Interviewer: The target is an antirestriction protein from an unclassified Aliivibrio, possibly just one domain of it: MFHKMAPTAYLILESNIYNFASKYIKDYDGGSWNFEEIEDVWYAYPHIGECVLFNPNNYFEETVDEKIAGLAITMYTYNQLAWHYHGTNNVLCEFFIDRYYTLREHCNSAEIFRFLD

The starting nanobody, numbered sequentially along its chain, is: QVQLQESGGGLVQAGGSLRLSCAASGSLNSINGMGWYRQAPGKEREFVATILRAGGTLYADSVKGRFTISRDNAKNTVYLQMNSLKPEDTAVYYCAVTLLRSVDTATYDEYWGQGTQVTVSS

Designer: Nothing here has been made or tested, and all structures and binding effects are predictions.

Interviewer: What does N32→E/A106→P do to the nanobody?

Designer: It scores far below the start, with no reliable placement on the target. N32 in CDR1 grazed target L11, and A106 in CDR3 rested against target Y85. Either a charge beside leucine or a proline constraining the loop could be responsible.

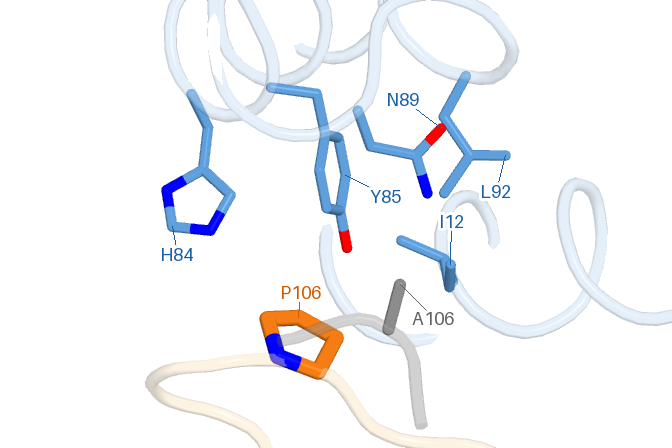
A106→P near target H84 and Y85, with the old side chain gray, the new orange and target residues blue. Throughout, dashed lines are the polar contacts of just the one model drawn; the discussion ignores those that don't recur across predictions.

Interviewer: And I31→T/N32→S, in CDR1?

Designer: It scores level with the start, which we keep. Both positions still only brush target L11, and T31 also skims target S15. Although CDR2 loses contacts with target E14, this edge seems to tolerate small polar residues.

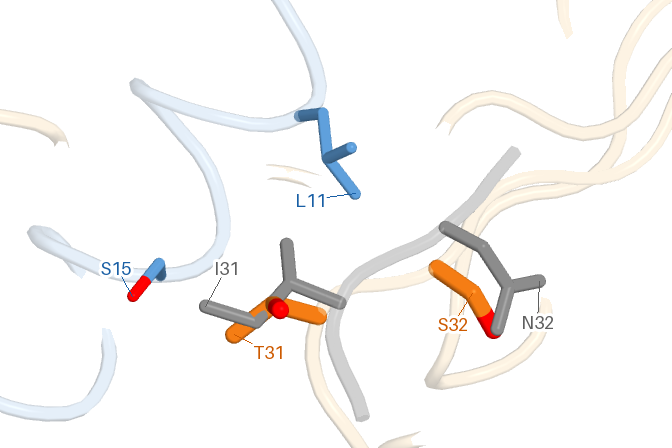
I31→T/N32→S beside target L11 and S15.

Interviewer: What about G55→H/L100→F?

Designer: Binding becomes much less likely, by the model, and the pose is uncertain. G55 in CDR2 lay lightly against target E14 and F35, while L100 in CDR3 met target L11 and I12. Either new ring may be too bulky.

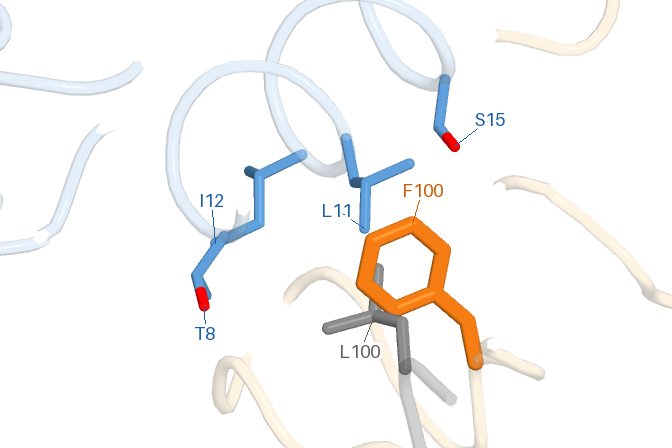
L100→F among target T8, L11, I12 and S15.

Interviewer: How does L99→F/A106→V fare, in CDR3?

Designer: The prediction hardly moves, so the start stays. Neither residue at 99 holds a steady contact, and valine meets target Y85 as alanine did. Backbone hydrogen bonds to target E14 are reshuffled, and one to target H84 disappears.

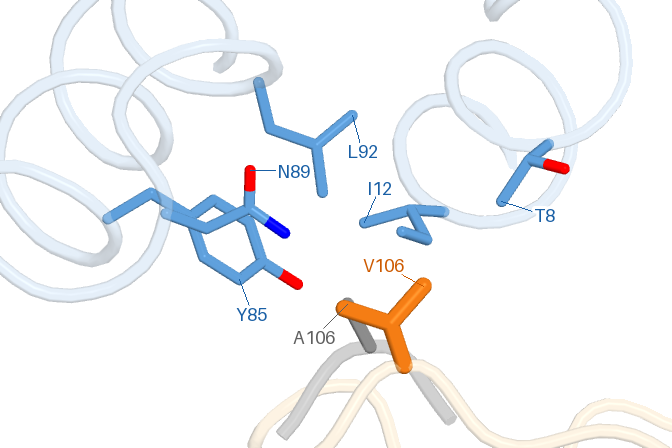
A106→V near target I12 and Y85.

Interviewer: And L52→K/A54→H, in CDR2?

Designer: This is predicted to destabilize the complex severely, leaving no dependable pose. L52 lay against target Y10, L11 and E14, and A54 against target E14 and Y18. Burying lysine's charge may be costly even near a glutamate, though histidine could also be at fault.

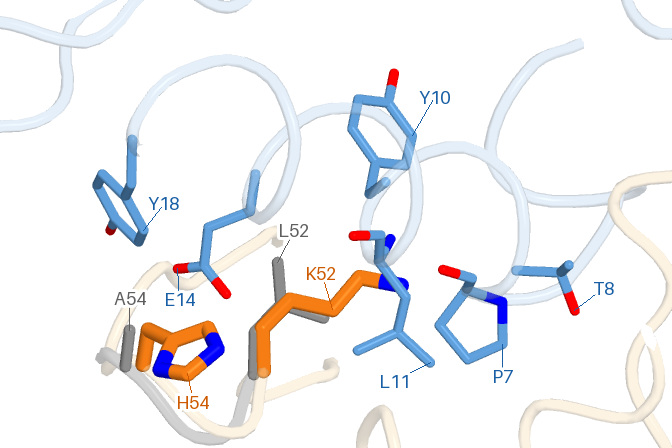
L52→K/A54→H laid onto the earlier pose, near target Y10, L11, E14 and Y18.

Interviewer: What happens with L52→G/L100→I?

Designer: It scores far above the start and becomes the best design so far. G52 only grazes target L11 and E14, while I100 keeps target L11 but leaves I12. Binder I31 now reaches target S15, and binder L58 trades target W42 for A6 and P7. Binder D61 also escapes the like charge of target D40. Removing bulk may let the nanobody settle better, but neither mutation is isolated.

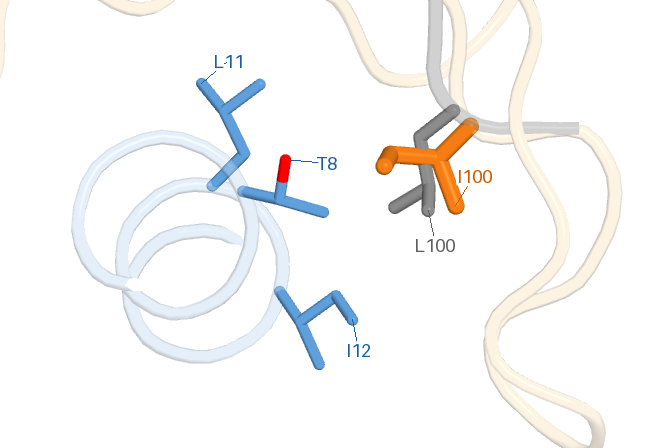
L100→I beside target T8, L11 and I12.

Interviewer: On that background, what does G56→L/L58→K/D104→E do?

Designer: The mutant is far less likely to bind, by the model, and has no settled pose. The backbones of G56 and D104 hydrogen-bonded to target E14 and H84, respectively. L58 covered target A6, P7 and Y10, a nonpolar patch that probably suits lysine poorly, although any of the three mutations could matter.

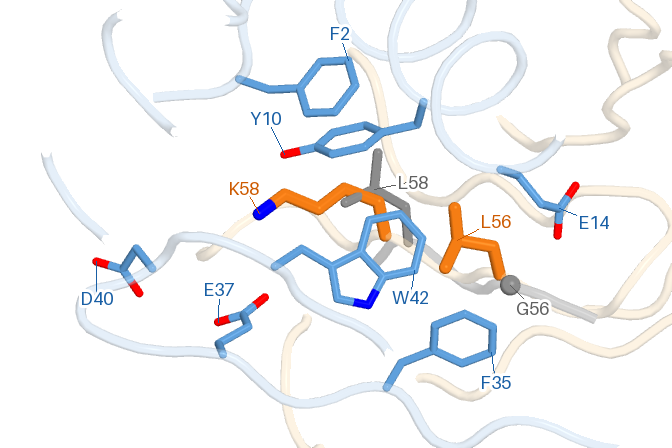
G56→L/L58→K near target Y10, E14, F35 and W42.

Interviewer: And G33→N/G56→P/T98→A?

Designer: It falls far below the best design so far, and its placement is unclear. G33 in CDR1 skimmed target L11, and T98 in CDR3 pressed against it. Alanine offers less surface there, and proline lacks the backbone NH that G56 may have offered target E14.

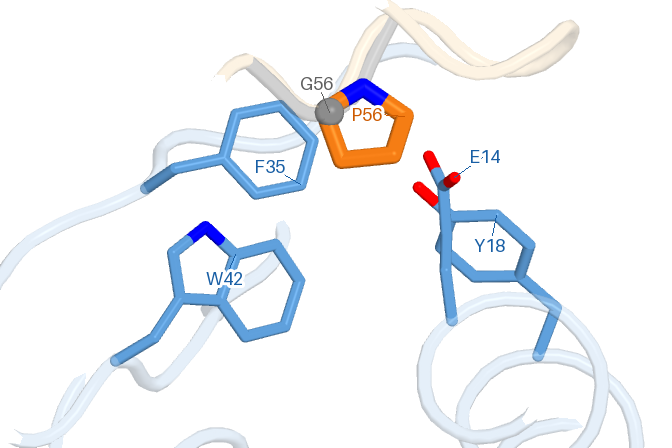
G56→P laid onto the earlier pose, near target E14, F35 and W42.

Interviewer: What about G56→Y/Y108→F?

Designer: A large destabilization is predicted, again without a trustworthy pose. Tyrosine may crowd the spot where G56 bonded to target E14. Y108 in CDR3 leaned on target T8, and phenylalanine keeps its ring but drops its hydroxyl.

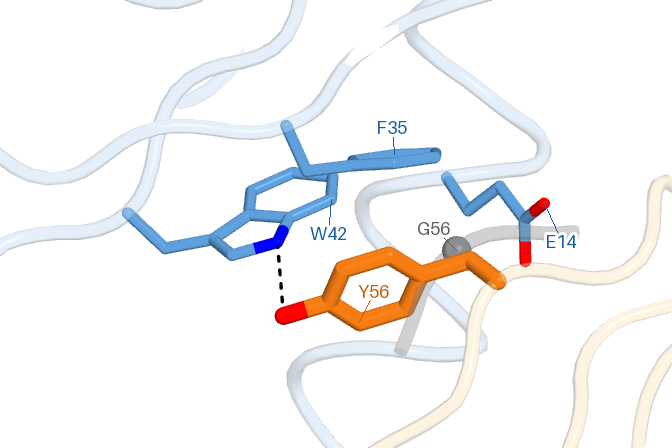
G56→Y beside target E14, F35 and W42.

Interviewer: How about G56→D/A106→M/Y108→E?

Designer: That scores far below the best design so far, in a different pose. D56 leaves target E14 for Y18 and Y28, M106 leaves target Y85 for a patch including F20 and L81, and E108 loses target T8. Repulsion between D56 and target E14 may contribute.

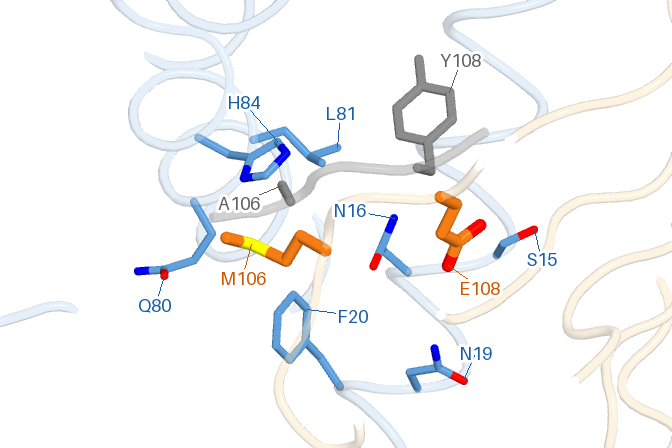
A106→M/Y108→E, with the old binder laid onto the new pose, near target N16, F20, L81 and H84.

Interviewer: And T98→L/I100→W?

Designer: By the model, binding is much less likely, with no clear docking position. Both original residues sat against target L11. Their replacements are hydrophobic, but may be too large to share that space.

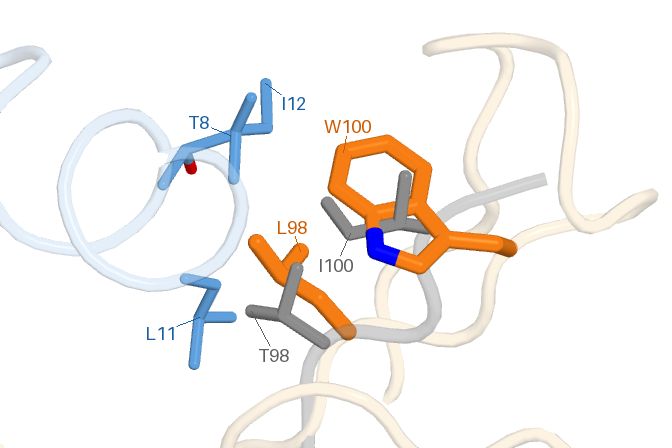
T98→L/I100→W laid onto the earlier pose, near target T8, L11 and I12.

Interviewer: What comes of A54→L/A106→V?

Designer: The pair is predicted to stabilize the complex and becomes the best design so far. Where A54 met target Y18, L54 reaches target E14, I17, Y18, W33 and F35, and its backbone hydrogen-bonds to E14. The pose shifts, and position 106 moves from target Y85 to H84. Leucine filling a largely aromatic pocket is a plausible reason, though valine may contribute.

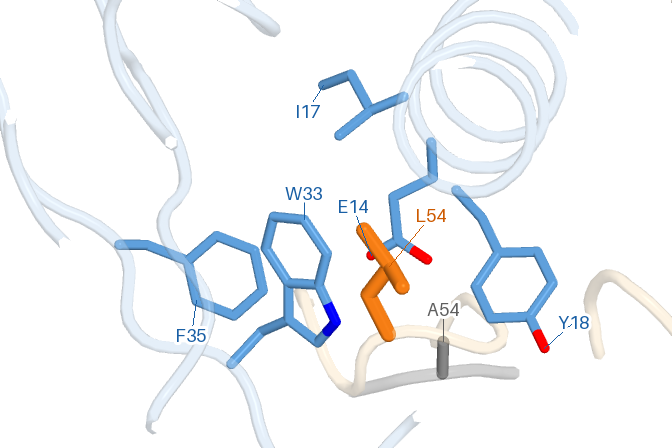
A54→L among target E14, I17, Y18, W33 and F35.

Interviewer: From there, what about R53→S/I100→L?

Designer: It scores far lower. S53 in CDR2 keeps the backbone bond to target E14 but gives up arginine's contact with target Y18. I100 touched target I12 and S15, whereas L100 keeps only I12. The pose shifts and binder L54 loses target I17 and W33, so a local change may unseat the pocket contacts.

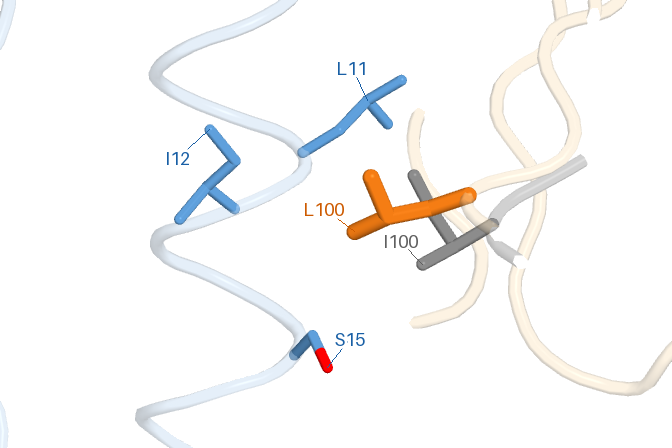
I100→L, with the old binder laid onto the new pose, near target L11, I12 and S15.

Interviewer: And R53→S/G56→L/L99→F?

Designer: This scores above the best design so far and takes its place. L56 keeps the backbone bond to target E14 and adds side-chain contacts with target Y10, E14, F35 and W42. Binder G55 gains a backbone bond to E14 too. S53 again gives up target Y18, and F99 has no steady partner. Covering those aromatics with leucine probably helps. R53→S and G56→L each appeared in a poorer mutant, so their companions or background evidently matter.

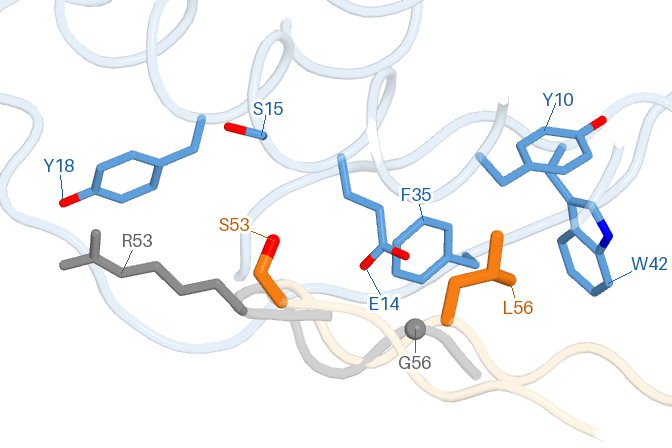
R53→S/G56→L near target Y10, E14, Y18, F35 and W42.

Interviewer: Building on that, what does L58→F/V106→A do?

Designer: The model makes it much less likely to bind. F58 adds target A6 and P7 to leucine's contact with Y10, but A106 loses valine's contact with target H84 and its backbone bond to Y85. Binder T105 also loses its backbone bond to target N16. A looser CDR3 may outweigh the ring's extra contacts.

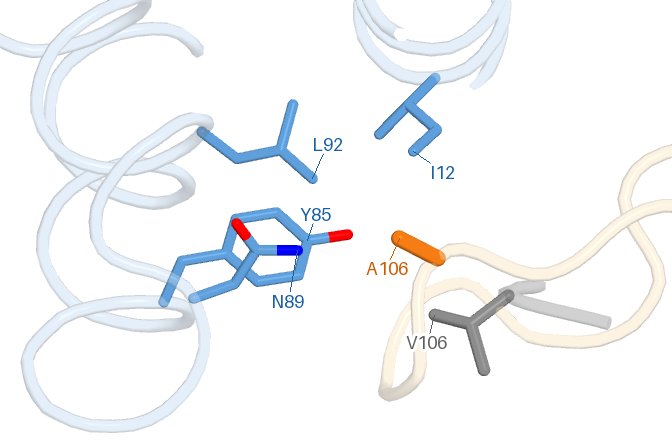
V106→A, with the old binder laid onto the new pose, near target I12 and Y85.

Interviewer: What about G52→L/L54→A/L56→G?

Designer: Restoring those starting residues is predicted to destabilize the complex greatly. L52 reaches target Y10, L11, E14 and W42, but A54 loses target I17, W33 and F35, and G56 merely brushes F35. Leucine seems more useful at 54 and 56 than at 52.

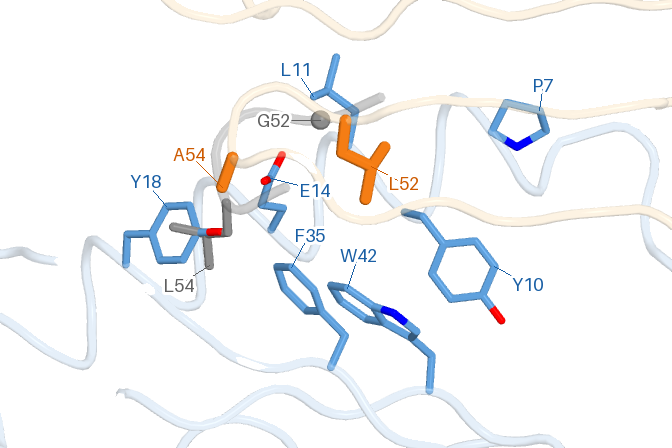
G52→L/L54→A near target Y10, L11, E14, Y18 and F35.

Interviewer: And G52→K/Y108→R?

Designer: It lands far below the best design so far, with no convincing pose. Lysine puts a long, charged chain where glycine grazed target L11 and E14. Arginine replaces a ring lying on target T8 and I12. Either charge may suit these mostly nonpolar surroundings poorly.

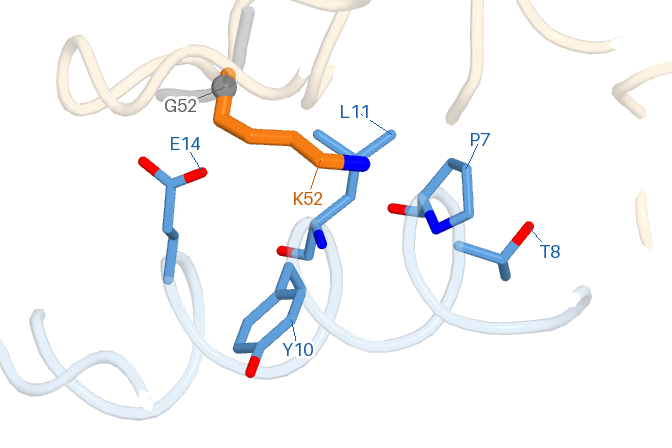
G52→K laid onto the earlier pose, near target Y10, L11 and E14.

Interviewer: How does S53→A/L54→I/T105→S fare?

Designer: It scores far lower, conservative as the mutations are. Positions 53 and 54 keep their backbone bonds to target E14, but I54 misses target I17. S105 in CDR3 loses threonine's hydrogen bonds to target N16, and binder L58 leaves target Y10. Exact side-chain shape seems to matter, at 54, 105 or both.

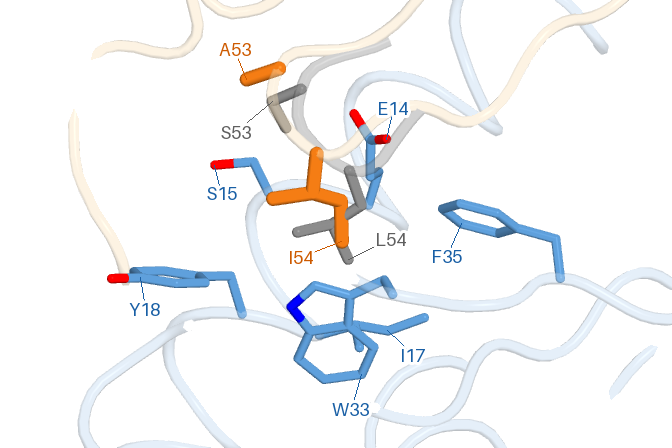
S53→A/L54→I near target E14, I17, Y18, W33 and F35.

Interviewer: Which design comes out best overall?

Designer: The one carrying L52→G/R53→S/A54→L/G56→L/L99→F/L100→I/A106→V. It scores far above the start and has a confidently predicted interface: QVQLQESGGGLVQAGGSLRLSCAASGSLNSINGMGWYRQAPGKEREFVATIGSLGLTLYADSVKGRFTISRDNAKNTVYLQMNSLKPEDTAVYYCAVTFIRSVDTVTYDEYWGQGTQVTVSS

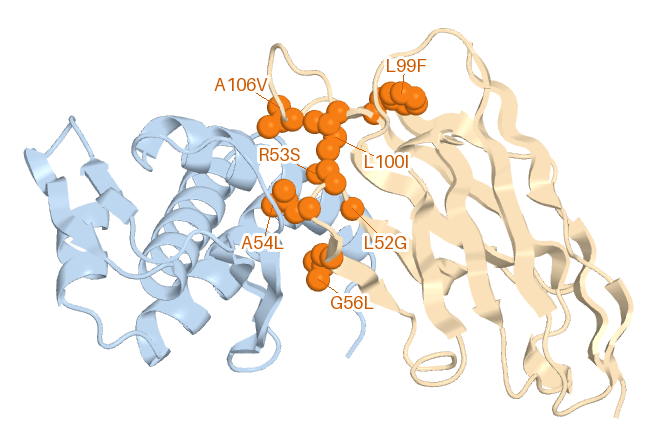
The whole final complex, with the target pale blue, the binder pale orange and side chains that differ from the start as orange spheres.

Interviewer: What does this target want from a binder?

Designer: The predictions favor a CDR2 whose backbone at 53 to 56 hydrogen-bonds to target E14, with glycine leaving room at 52. They favor leucine at 54 for target I17, Y18, W33 and F35, at 56 for target Y10, F35 and W42, and at 58 for target Y10. Framework F47 covers target F2 and P7.

In CDR3, they favor compact, branched side chains: T98 and I100 against target L11, T105 hydrogen-bonding to target N16, and V106 against target H84 and Y85. The ring of Y108 covers target T8 and I12.

They disfavor mutants with new charges at 52, 56, 58 or 108, proline at 56 or 106, or aromatic rings at 55, 56, 58 or 100. Because the mutations always come in groups, each of these preferences is an inference.